A binder for this site on 3-hydroxyacyl-thioester dehydratase Z has to suit two kinds of surface at once: a nonpolar patch of aromatic rings and prolines, and a neighboring stretch of arginines and glutamates whose charges are costly to bury unpaired.

Target sequence: MTTIYSSAEQLLAAEGQDLGATDWIEIDQARVNLFAEATGDHQWIHVDPVRAASGPFGGCIAHGYLTLSLVNLFLPQLIQVDNLRMGVNYGCDRVRFPAPVKVGARIRGRGEVVRVEQVGAAVQATVRVSVEIEGGERPGCVVDTISRYTFN

Starting binder, a 92-residue minibinder: REEIIARLEELLEELEELYAELKDLVENGDEYTQLKYFYPYANAEDTIEDIQEAISAYYSGDDSYSDSELEELAEDAESVARESYKALYGDR

Here is the predicted structure of the unmutated complex.
């Protein structure tokens, strides 16, 4: 379920909070092909099912950057911050792609608030999101996302 | 804490051996071999660096790592070693 924060005080107290996980979604070839079109990354390991079937992954895999981009689909399901004058996705710290995400796999976002600090008039939160792969030992993406919030 | 550091030193040795084999495959292999071994190679490299940093902090008296952080690193290192071994030699 989504964790909600409505004040700077609540958010500043949230360091270490487990945000749980989203529902699973399936990564299909159509989504990967759309991302390839959008970014221009048409490497055969992503978009050539015939060649990829005999490749080292046994099929096409999602772009690492697609799994990172989907973190923004997962984040609103994990955390919401209300009573805002402004909230912006400021950046990311460490990003890694520890495992390939095969087409046909199911993934979900798991979140944790790893750091919250006052930065001038804003509260900056670092939320670690792990893009988990169903049945896998390692995530397809781990990212420390950074957001800045100014409250009313 | 001393026991966790000793465990990390053992894991470092194991990972360095596995990493050397993975590195040779990725750097000297064809495209198929490079792709096949890339993830265990990259994960082993990152984990070795993390272990080296933690061990260095311990021996220099830097207490910035908690016991739970060291335990988590050891557990991750065990997982990375297991996956590296499996990639090189297969399941038994």
């Amino acid at each position: 379920m989504t964790t909600i924060y409505s004040s700077a005080e609540q958010l500043l107290a949230a360091e270490g909070q487990d945000l749980g996980a989203t529902d699973w979604i399936e990564i299909d070839q159509a989504r990967v092909n759309l991302f390839a079109e959008a970014t221009g990354d048409h490497q055969w390991i992503h978009v050539d099912p015939v060649r990829a079937a005999s490749g080292p992954f046994g099929g096409c895999i999602a772009h690492g950057y697609l799994t990172l981009s989907l973190v923004n689909l997962f984040l609103p399901q994990l955390i919401q911050v209300d009573n805002l004058r402004m909230g912006v996705n400021y950046g990311c710290d460490r990003v890694r792609f520890p495992a390939p995400v095969k087409v046909g796999a199911r993934i979900r976002g798991r979140g944790e608030v790893v750091r919250v600090e006052q930065v001038g008039a804003a509260v900056q939160a670092t939320v670690r999101v792990s893009v988990e792969i169903e049945g896998g030992e390692r995530p397809g993406c781990v990212v420390d996302t950074i957001s800045r919030y100014t409250f009313n | 804490r001393e026991e966790i550091i000793a465990r990390l030193e053992e894991l470092l040795e194991e990972l360095e051996e596995l990493y050397a084999e993975l590195k040779d495959l990725v750097e000297n292999g064809d495209e198929y071999t490079q792709l096949k071994y890339f993830y265990p190679y990259a994960n082993a490299e990152d984990t070795i660096e993390d272990i080296q940093e933690a061990i260095s902090a311990y021996y220099s008296g830097d207490d910035s790592y908690s016991d739970s952080e060291l335990e988590e690193l050891a557990e991750d290192a065990e997982s990375v070693a297991r996956e590296s071994y499996k990639a090189l030699y297969g399941d038994r």

The binder meets the target with its second and third helices. All structures and outcomes here are computational predictions, untested by experiment. Each round mutates the working design, the best binder so far, and is compared with it.

## Round 1: K36D

Binder Lys36, in helix 2, rests against target Pro56. K36D is strongly disfavored by the calculation. No reliable binding mode emerges; possibly the short, charged aspartate cannot replace lysine's hydrocarbon stem against the proline ring.

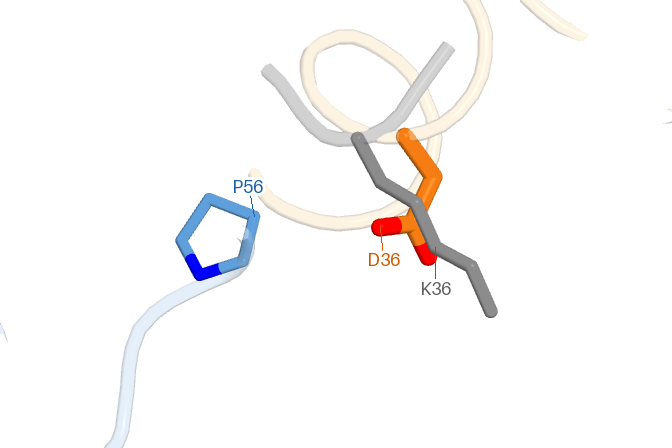
K36D near target Pro56, with the old side chain in gray, the new one in orange and target residues in blue. The close-ups each come from a single predicted structure, whose polar contacts are dashed; the description keeps to bonds found in a majority of the models.

## Round 2: K36P/D50G

Lys36 changes again, along with Asp50, which forms a salt bridge with target Arg94. The pair underperforms badly in silico, and its placement on the target is uncertain. Proline and glycine both tend to destabilize helices, so either could be responsible.

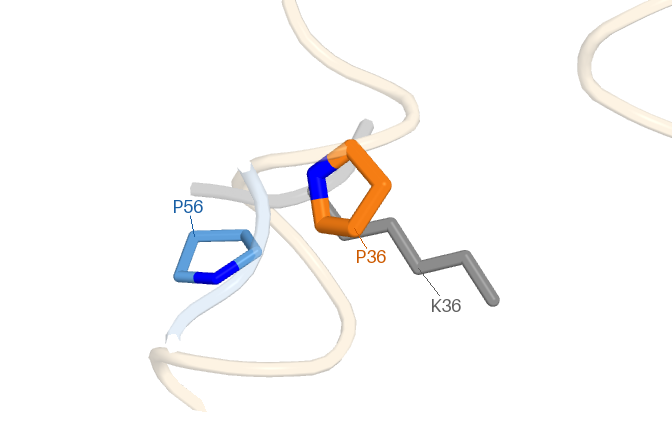
K36P beside target Pro56.

## Round 3: S68K/E83L

In helix 3, Ser68 has no consistent partner, while Glu83 pairs with target Arg138 but lies near the like-charged target Glu137. The double mutant is expected to be a stronger binder and becomes the working design. Leu83 lies against both target side chains, and Lys68 grazes target Glu112. Relief of charge repulsion is a plausible reason, though neither mutation is tested alone.

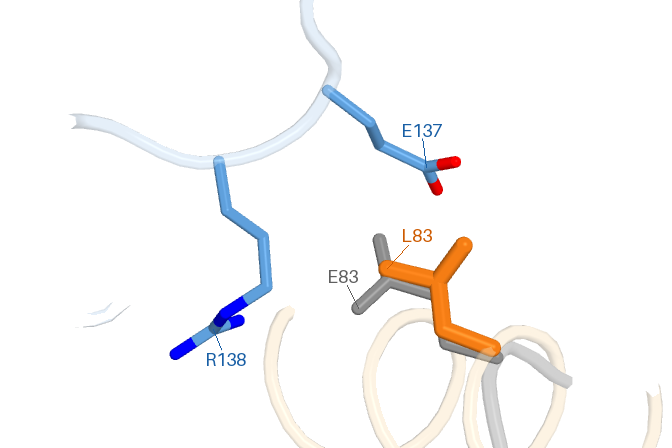
E83L with target Glu137 and Arg138.

## Round 4: Y39L

Binder Tyr39, in helix 2, spans target Phe57, Pro98, Ala99 and Pro100. Y39L is predicted to be deleterious. Leucine keeps the Pro98–Pro100 loop but misses Phe57, as binder Leu35 now does, and binder Glu31 leaves target Trp44. The aromatic ring seems necessary to bridge both loops.

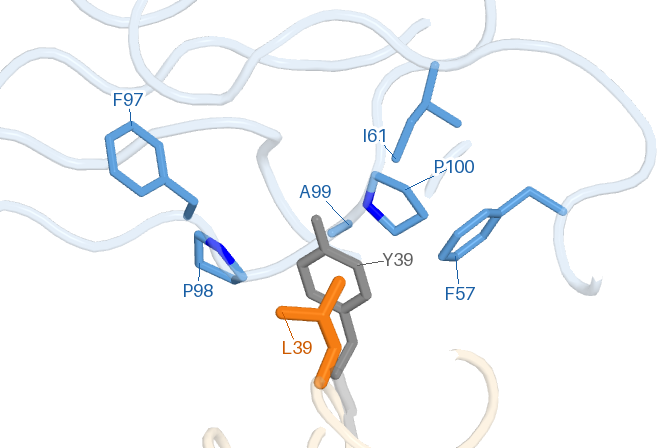
Y39L among target Phe57, Ile61 and Phe97 through Pro100.

## Round 5: V80R

Val80, in helix 3, only brushes target Arg138. The calculation heavily disfavors V80R. The new arginine sits near Arg138, and repulsion may shift the binder, since its Glu31 loses target Trp44 and its Leu35 loses target Phe57.

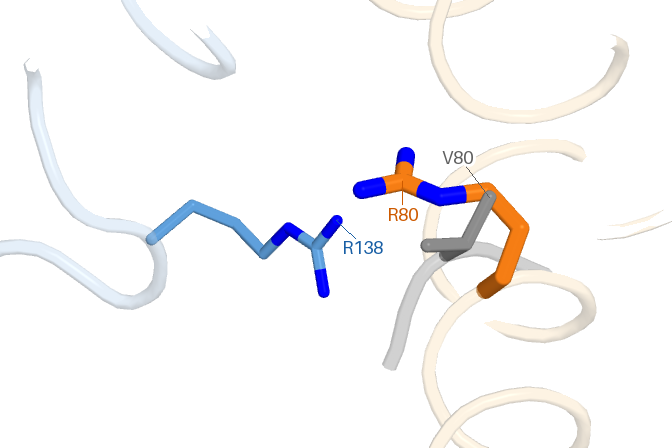
V80R next to target Arg138.

## Round 6: S79Q

Ser79, also in helix 3, hydrogen-bonds to target Glu137. S79Q outperforms the working design in silico and replaces it. The longer amide reaches both the Glu137 backbone and target Arg138, which apparently outweighs a lost hydrogen bond between binder Glu31 and target Trp44.

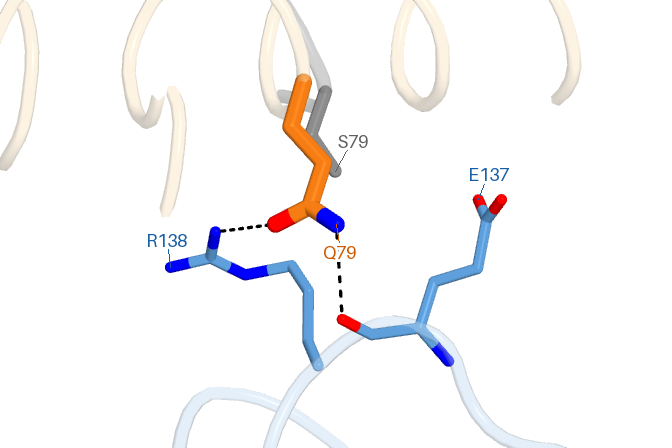
S79Q with target Glu137 and Arg138.

## Round 7: Y32E/Q79A

Tyr32, in helix 2, covers target Gly55 and Pro56, while Gln79 holds target Glu137 and Arg138. This variant is expected to be a much weaker binder. Neither replacement keeps a steady contact, binder Glu31 and Leu35 leave target Trp44, and Glu31 loses target Arg51. Both helices give up contacts, so the blame cannot be divided.

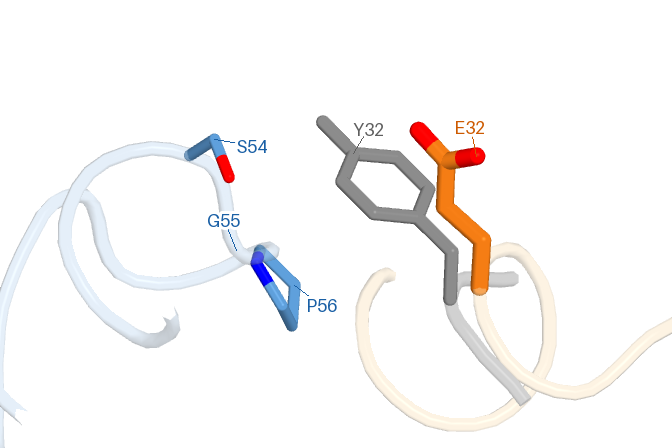
Y32E near target Ser54, Gly55 and Pro56.

## Round 8: L83F

Binder Leu83 lies against target Glu137 and Arg138. L83F underperforms in silico. The ring keeps both and adds target Ala99, and binder Asn43 and Val80 engage Arg138. However, binder Glu72 nears the like-charged target Glu112, and contacts with target Trp44 and Arg51 vanish. The extra bulk may tilt the binder.

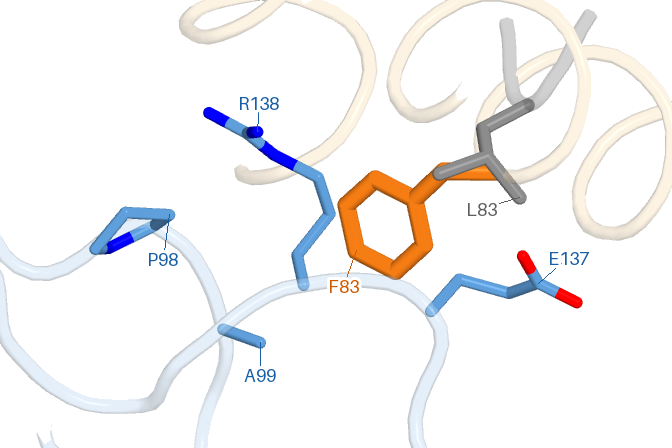
L83F with target Pro98, Ala99, Glu137 and Arg138.

## Round 9: Y32V/L83Y

Binder Tyr32 sits on target Gly55 and Pro56, and Leu83 on target Glu137 and Arg138. Mutating both is predicted to be highly deleterious. Val32 retains only Pro56. Tyr83 keeps leucine's partners, but the shifts elsewhere repeat those of L83F, suggesting a similar tilt, perhaps compounded by the smaller residue at 32.

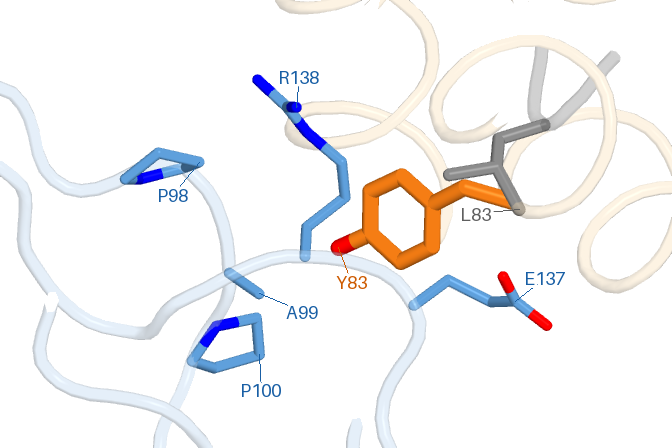
L83Y beside target Pro98 through Pro100, Glu137 and Arg138.

## Round 10: L83R

Leu83, the nonpolar neighbor of target Glu137 and Arg138, now becomes arginine. The change is disfavored by the calculation. Arg83 touches Arg138 and forms a salt bridge with Glu137, but binder Arg82 loses its own. The likely result is a swapped ion pair with extra positive charge beside Arg138.

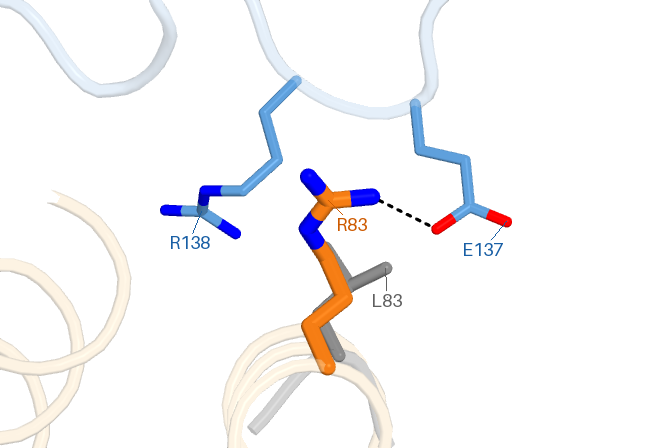
L83R with target Glu137 and Arg138.

## Round 11: D46W

Asp46, in helix 2, forms salt bridges with Arg94 and Arg96 on a target strand and also rests against Arg96. D46W is predicted to be beneficial and is carried forward. The indole lies on target Arg96 and Pro98, binder Asp50 picks up Arg96, and binder Asn43 and Gln79 gain contacts with target Arg138. A broad ring plausibly offers more here than exposed ion pairs, especially with Asp50 supplying the charge.

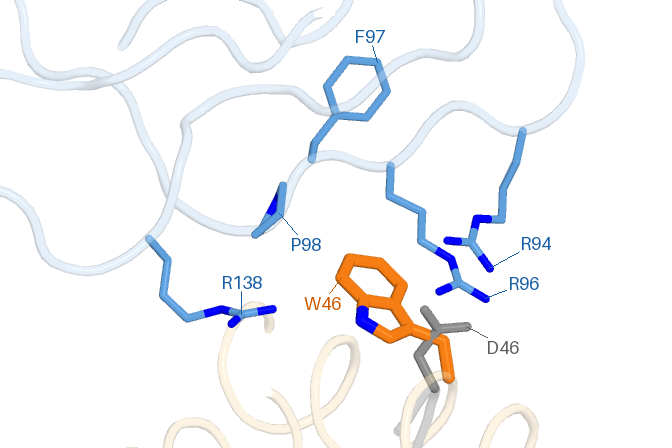
D46W among target Arg94, Arg96, Phe97, Pro98 and Arg138.

## Round 12: Y39Q

Binder Tyr39 links target Phe57 to the Pro98–Pro100 loop. With Y39Q, weaker binding is expected. Glutamine keeps the loop and hydrogen-bonds to the target Phe97 backbone, yet misses Phe57 just as leucine does. The new bond apparently cannot replace the ring's reach.

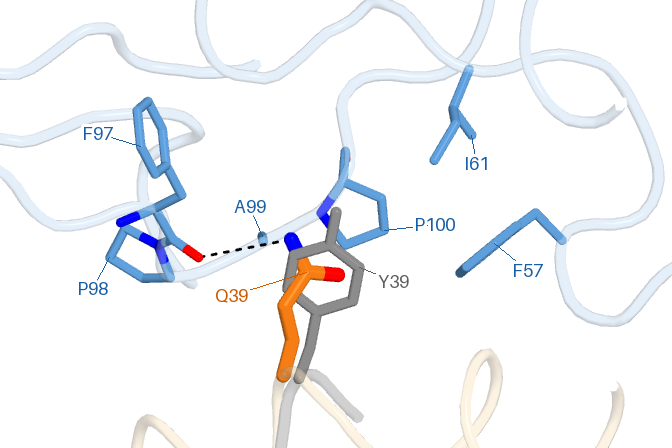
Y39Q among target Phe57, Ile61 and Phe97 through Pro100.

## Round 13: W46E

Binder Trp46 covers target Arg96 and Pro98. W46E underperforms by a wide margin in silico. Glutamate pairs with target Arg94 and Arg96 but leaves Pro98, and the neighboring contacts gained with tryptophan disappear. With either acid at 46, charge pairing seems worth less than the ring's coverage.

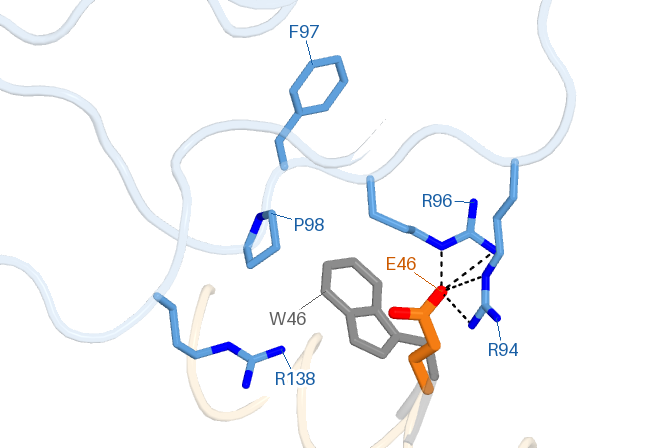
W46E with target Arg94, Arg96, Phe97, Pro98 and Arg138.

## Round 14: L35Y/Q79P

Leu35, in helix 2, nestles among target Trp44, Pro56 and Phe57; Gln79 bonds to target Glu137 and Arg138. The calculation disfavors the combination. Tyr35 adds target Gln43 and Ile45, but Pro79 has no steady partner, binder Lys36 leaves Pro56, and binder Asp76 leaves Arg138. Proline may distort helix 3, leaving tyrosine's own effect unresolved.

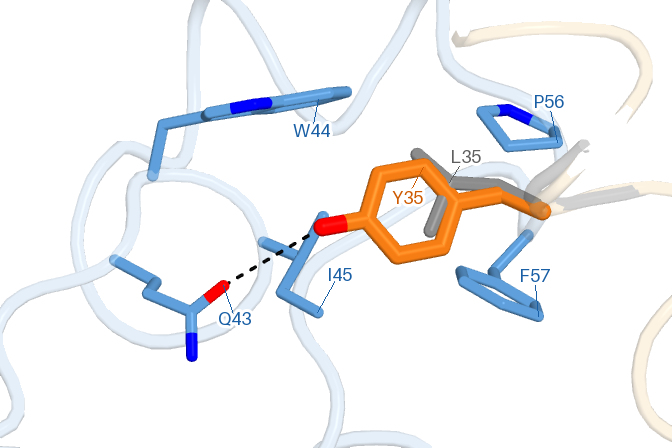
L35Y among target Gln43, Trp44, Ile45, Pro56 and Phe57.

## Round 15: K36E/N43D

Lys36 rests on target Pro56, while Asn43, also in helix 2, touches target Pro98 and hydrogen-bonds to its backbone and to target Arg138. Together the mutations are predicted to be deleterious. Glu36 scarcely reaches Pro56, and binder Glu72 approaches target Glu112. Asp43 gains a salt bridge with Arg138 but loses the backbone bond, probably because a carboxylate cannot donate one. Either change could account for the result.

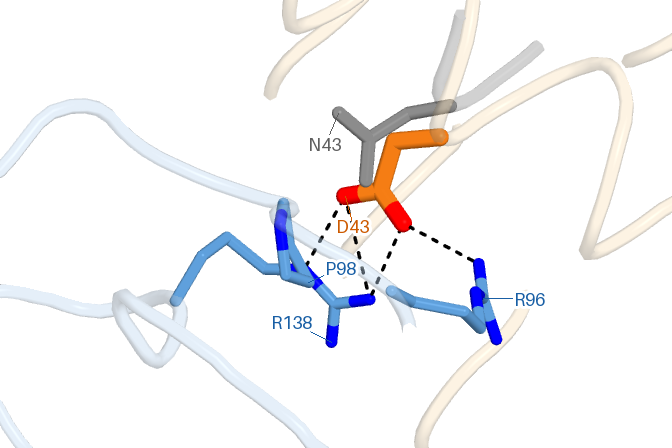
N43D with target Arg96, Pro98 and Arg138.

## Round 16: Q79Y

Binder Gln79 hydrogen-bonds to target Arg138 and the Glu137 backbone. Q79Y is expected to give a weaker binder. Tyrosine finds no lasting partner, and binder Leu83 loses both target residues, suggesting that the ring fits poorly where the flexible amide settles.

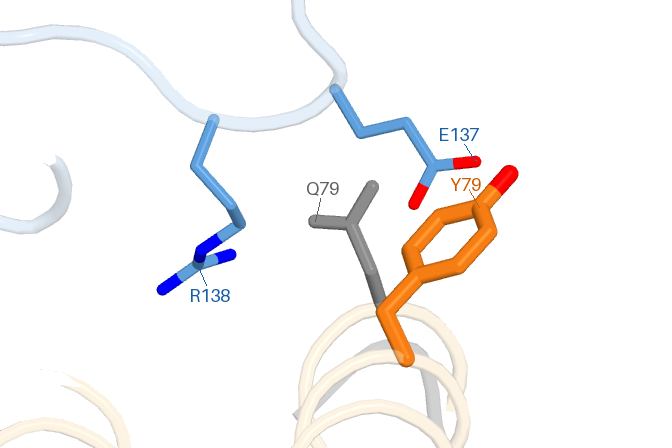
Q79Y near target Glu137 and Arg138.

## Round 17: Y32W/N43T

Binder Tyr32 covers target Gly55 and Pro56, and Asn43 connects target Pro98 with Arg138. This pair underperforms in silico. Trp32 keeps tyrosine's contacts, whereas Thr43 retains only the Pro98 backbone bond. Threonine's shorter reach is a likely cause, though the mutations are not separated.

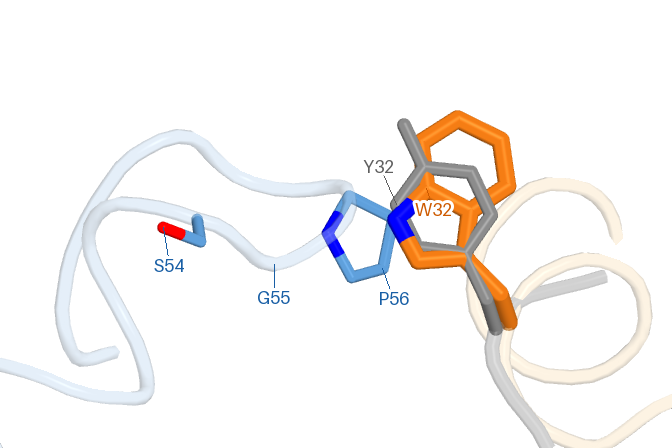
Y32W beside target Ser54, Gly55 and Pro56.

## Round 18: V80R

V80R returns, now with Gln79 and Trp46 present and Val80 still just skimming target Arg138. It is predicted to be severely deleterious. Arg80 again faces Arg138, while binder Lys36 loses target Pro56, Lys68 loses its salt bridge with target Glu112, and Gln79 loses the target Glu137 backbone. The recurrence supports charge repulsion as the cause.

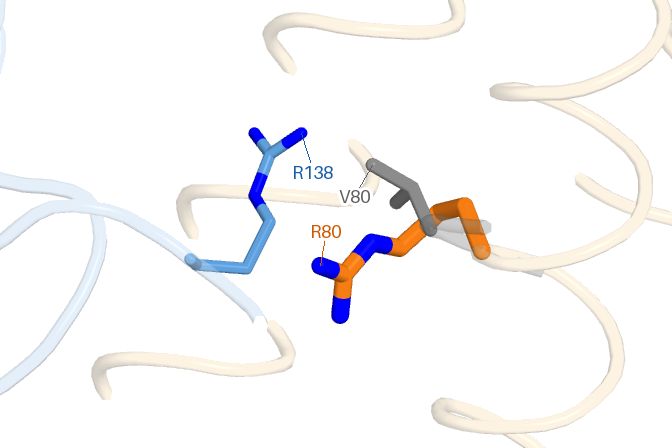
V80R next to target Arg138.

## The resulting design

The best design is that of round 11, carrying D46W/S68K/S79Q/E83L. It far outperforms the starting binder in silico, and its interface is predicted with confidence.

Final sequence: REEIIARLEELLEELEELYAELKDLVENGDEYTQLKYFYPYANAEWTIEDIQEAISAYYSGDDSYSDKELEELAEDAEQVARLSYKALYGDR

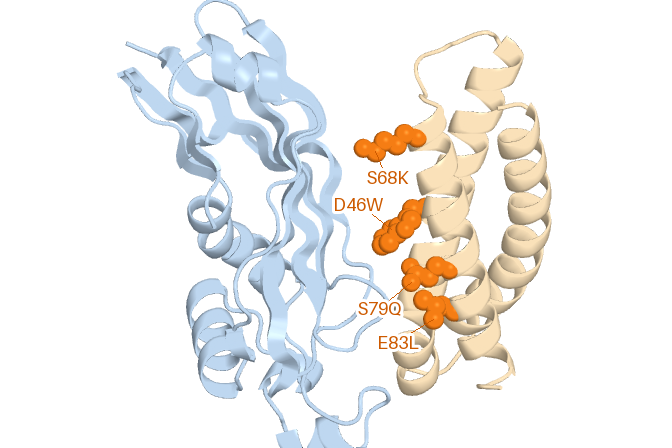
The final complex, with the target in pale blue, the binder in pale orange and side chains that differ from the start as orange spheres.

## What the target wants

On binder helix 2, the predictions favor broad nonpolar coverage: Tyr39 reaching from target Phe57 to the Pro98–Pro100 loop, and Trp46 on target Arg96 and Pro98. Binder Tyr32, Leu35 and Lys36 surround target Pro56, and Asn43 links the target Pro98 backbone to Arg138, although 32, 35 and 43 are only varied alongside other positions.

On helix 3, they favor a flexible amide at 79 and a moderately sized aliphatic residue at 83, both against target Glu137 and Arg138. Modelled salt bridges complete the interface, joining binder Glu31 to target Arg51, Asp50 to Arg94 and Arg96, Lys68 to Glu112, Asp76 to Arg138, and Arg82 to Glu137.

The calculations argue against acids at binder positions 36 and 46, arginine at 80 or 83, aromatic rings at 79 or 83, smaller side chains at 39, and probably proline within either helix. A new contact alone does not ensure a predicted gain, particularly when it displaces others across the interface.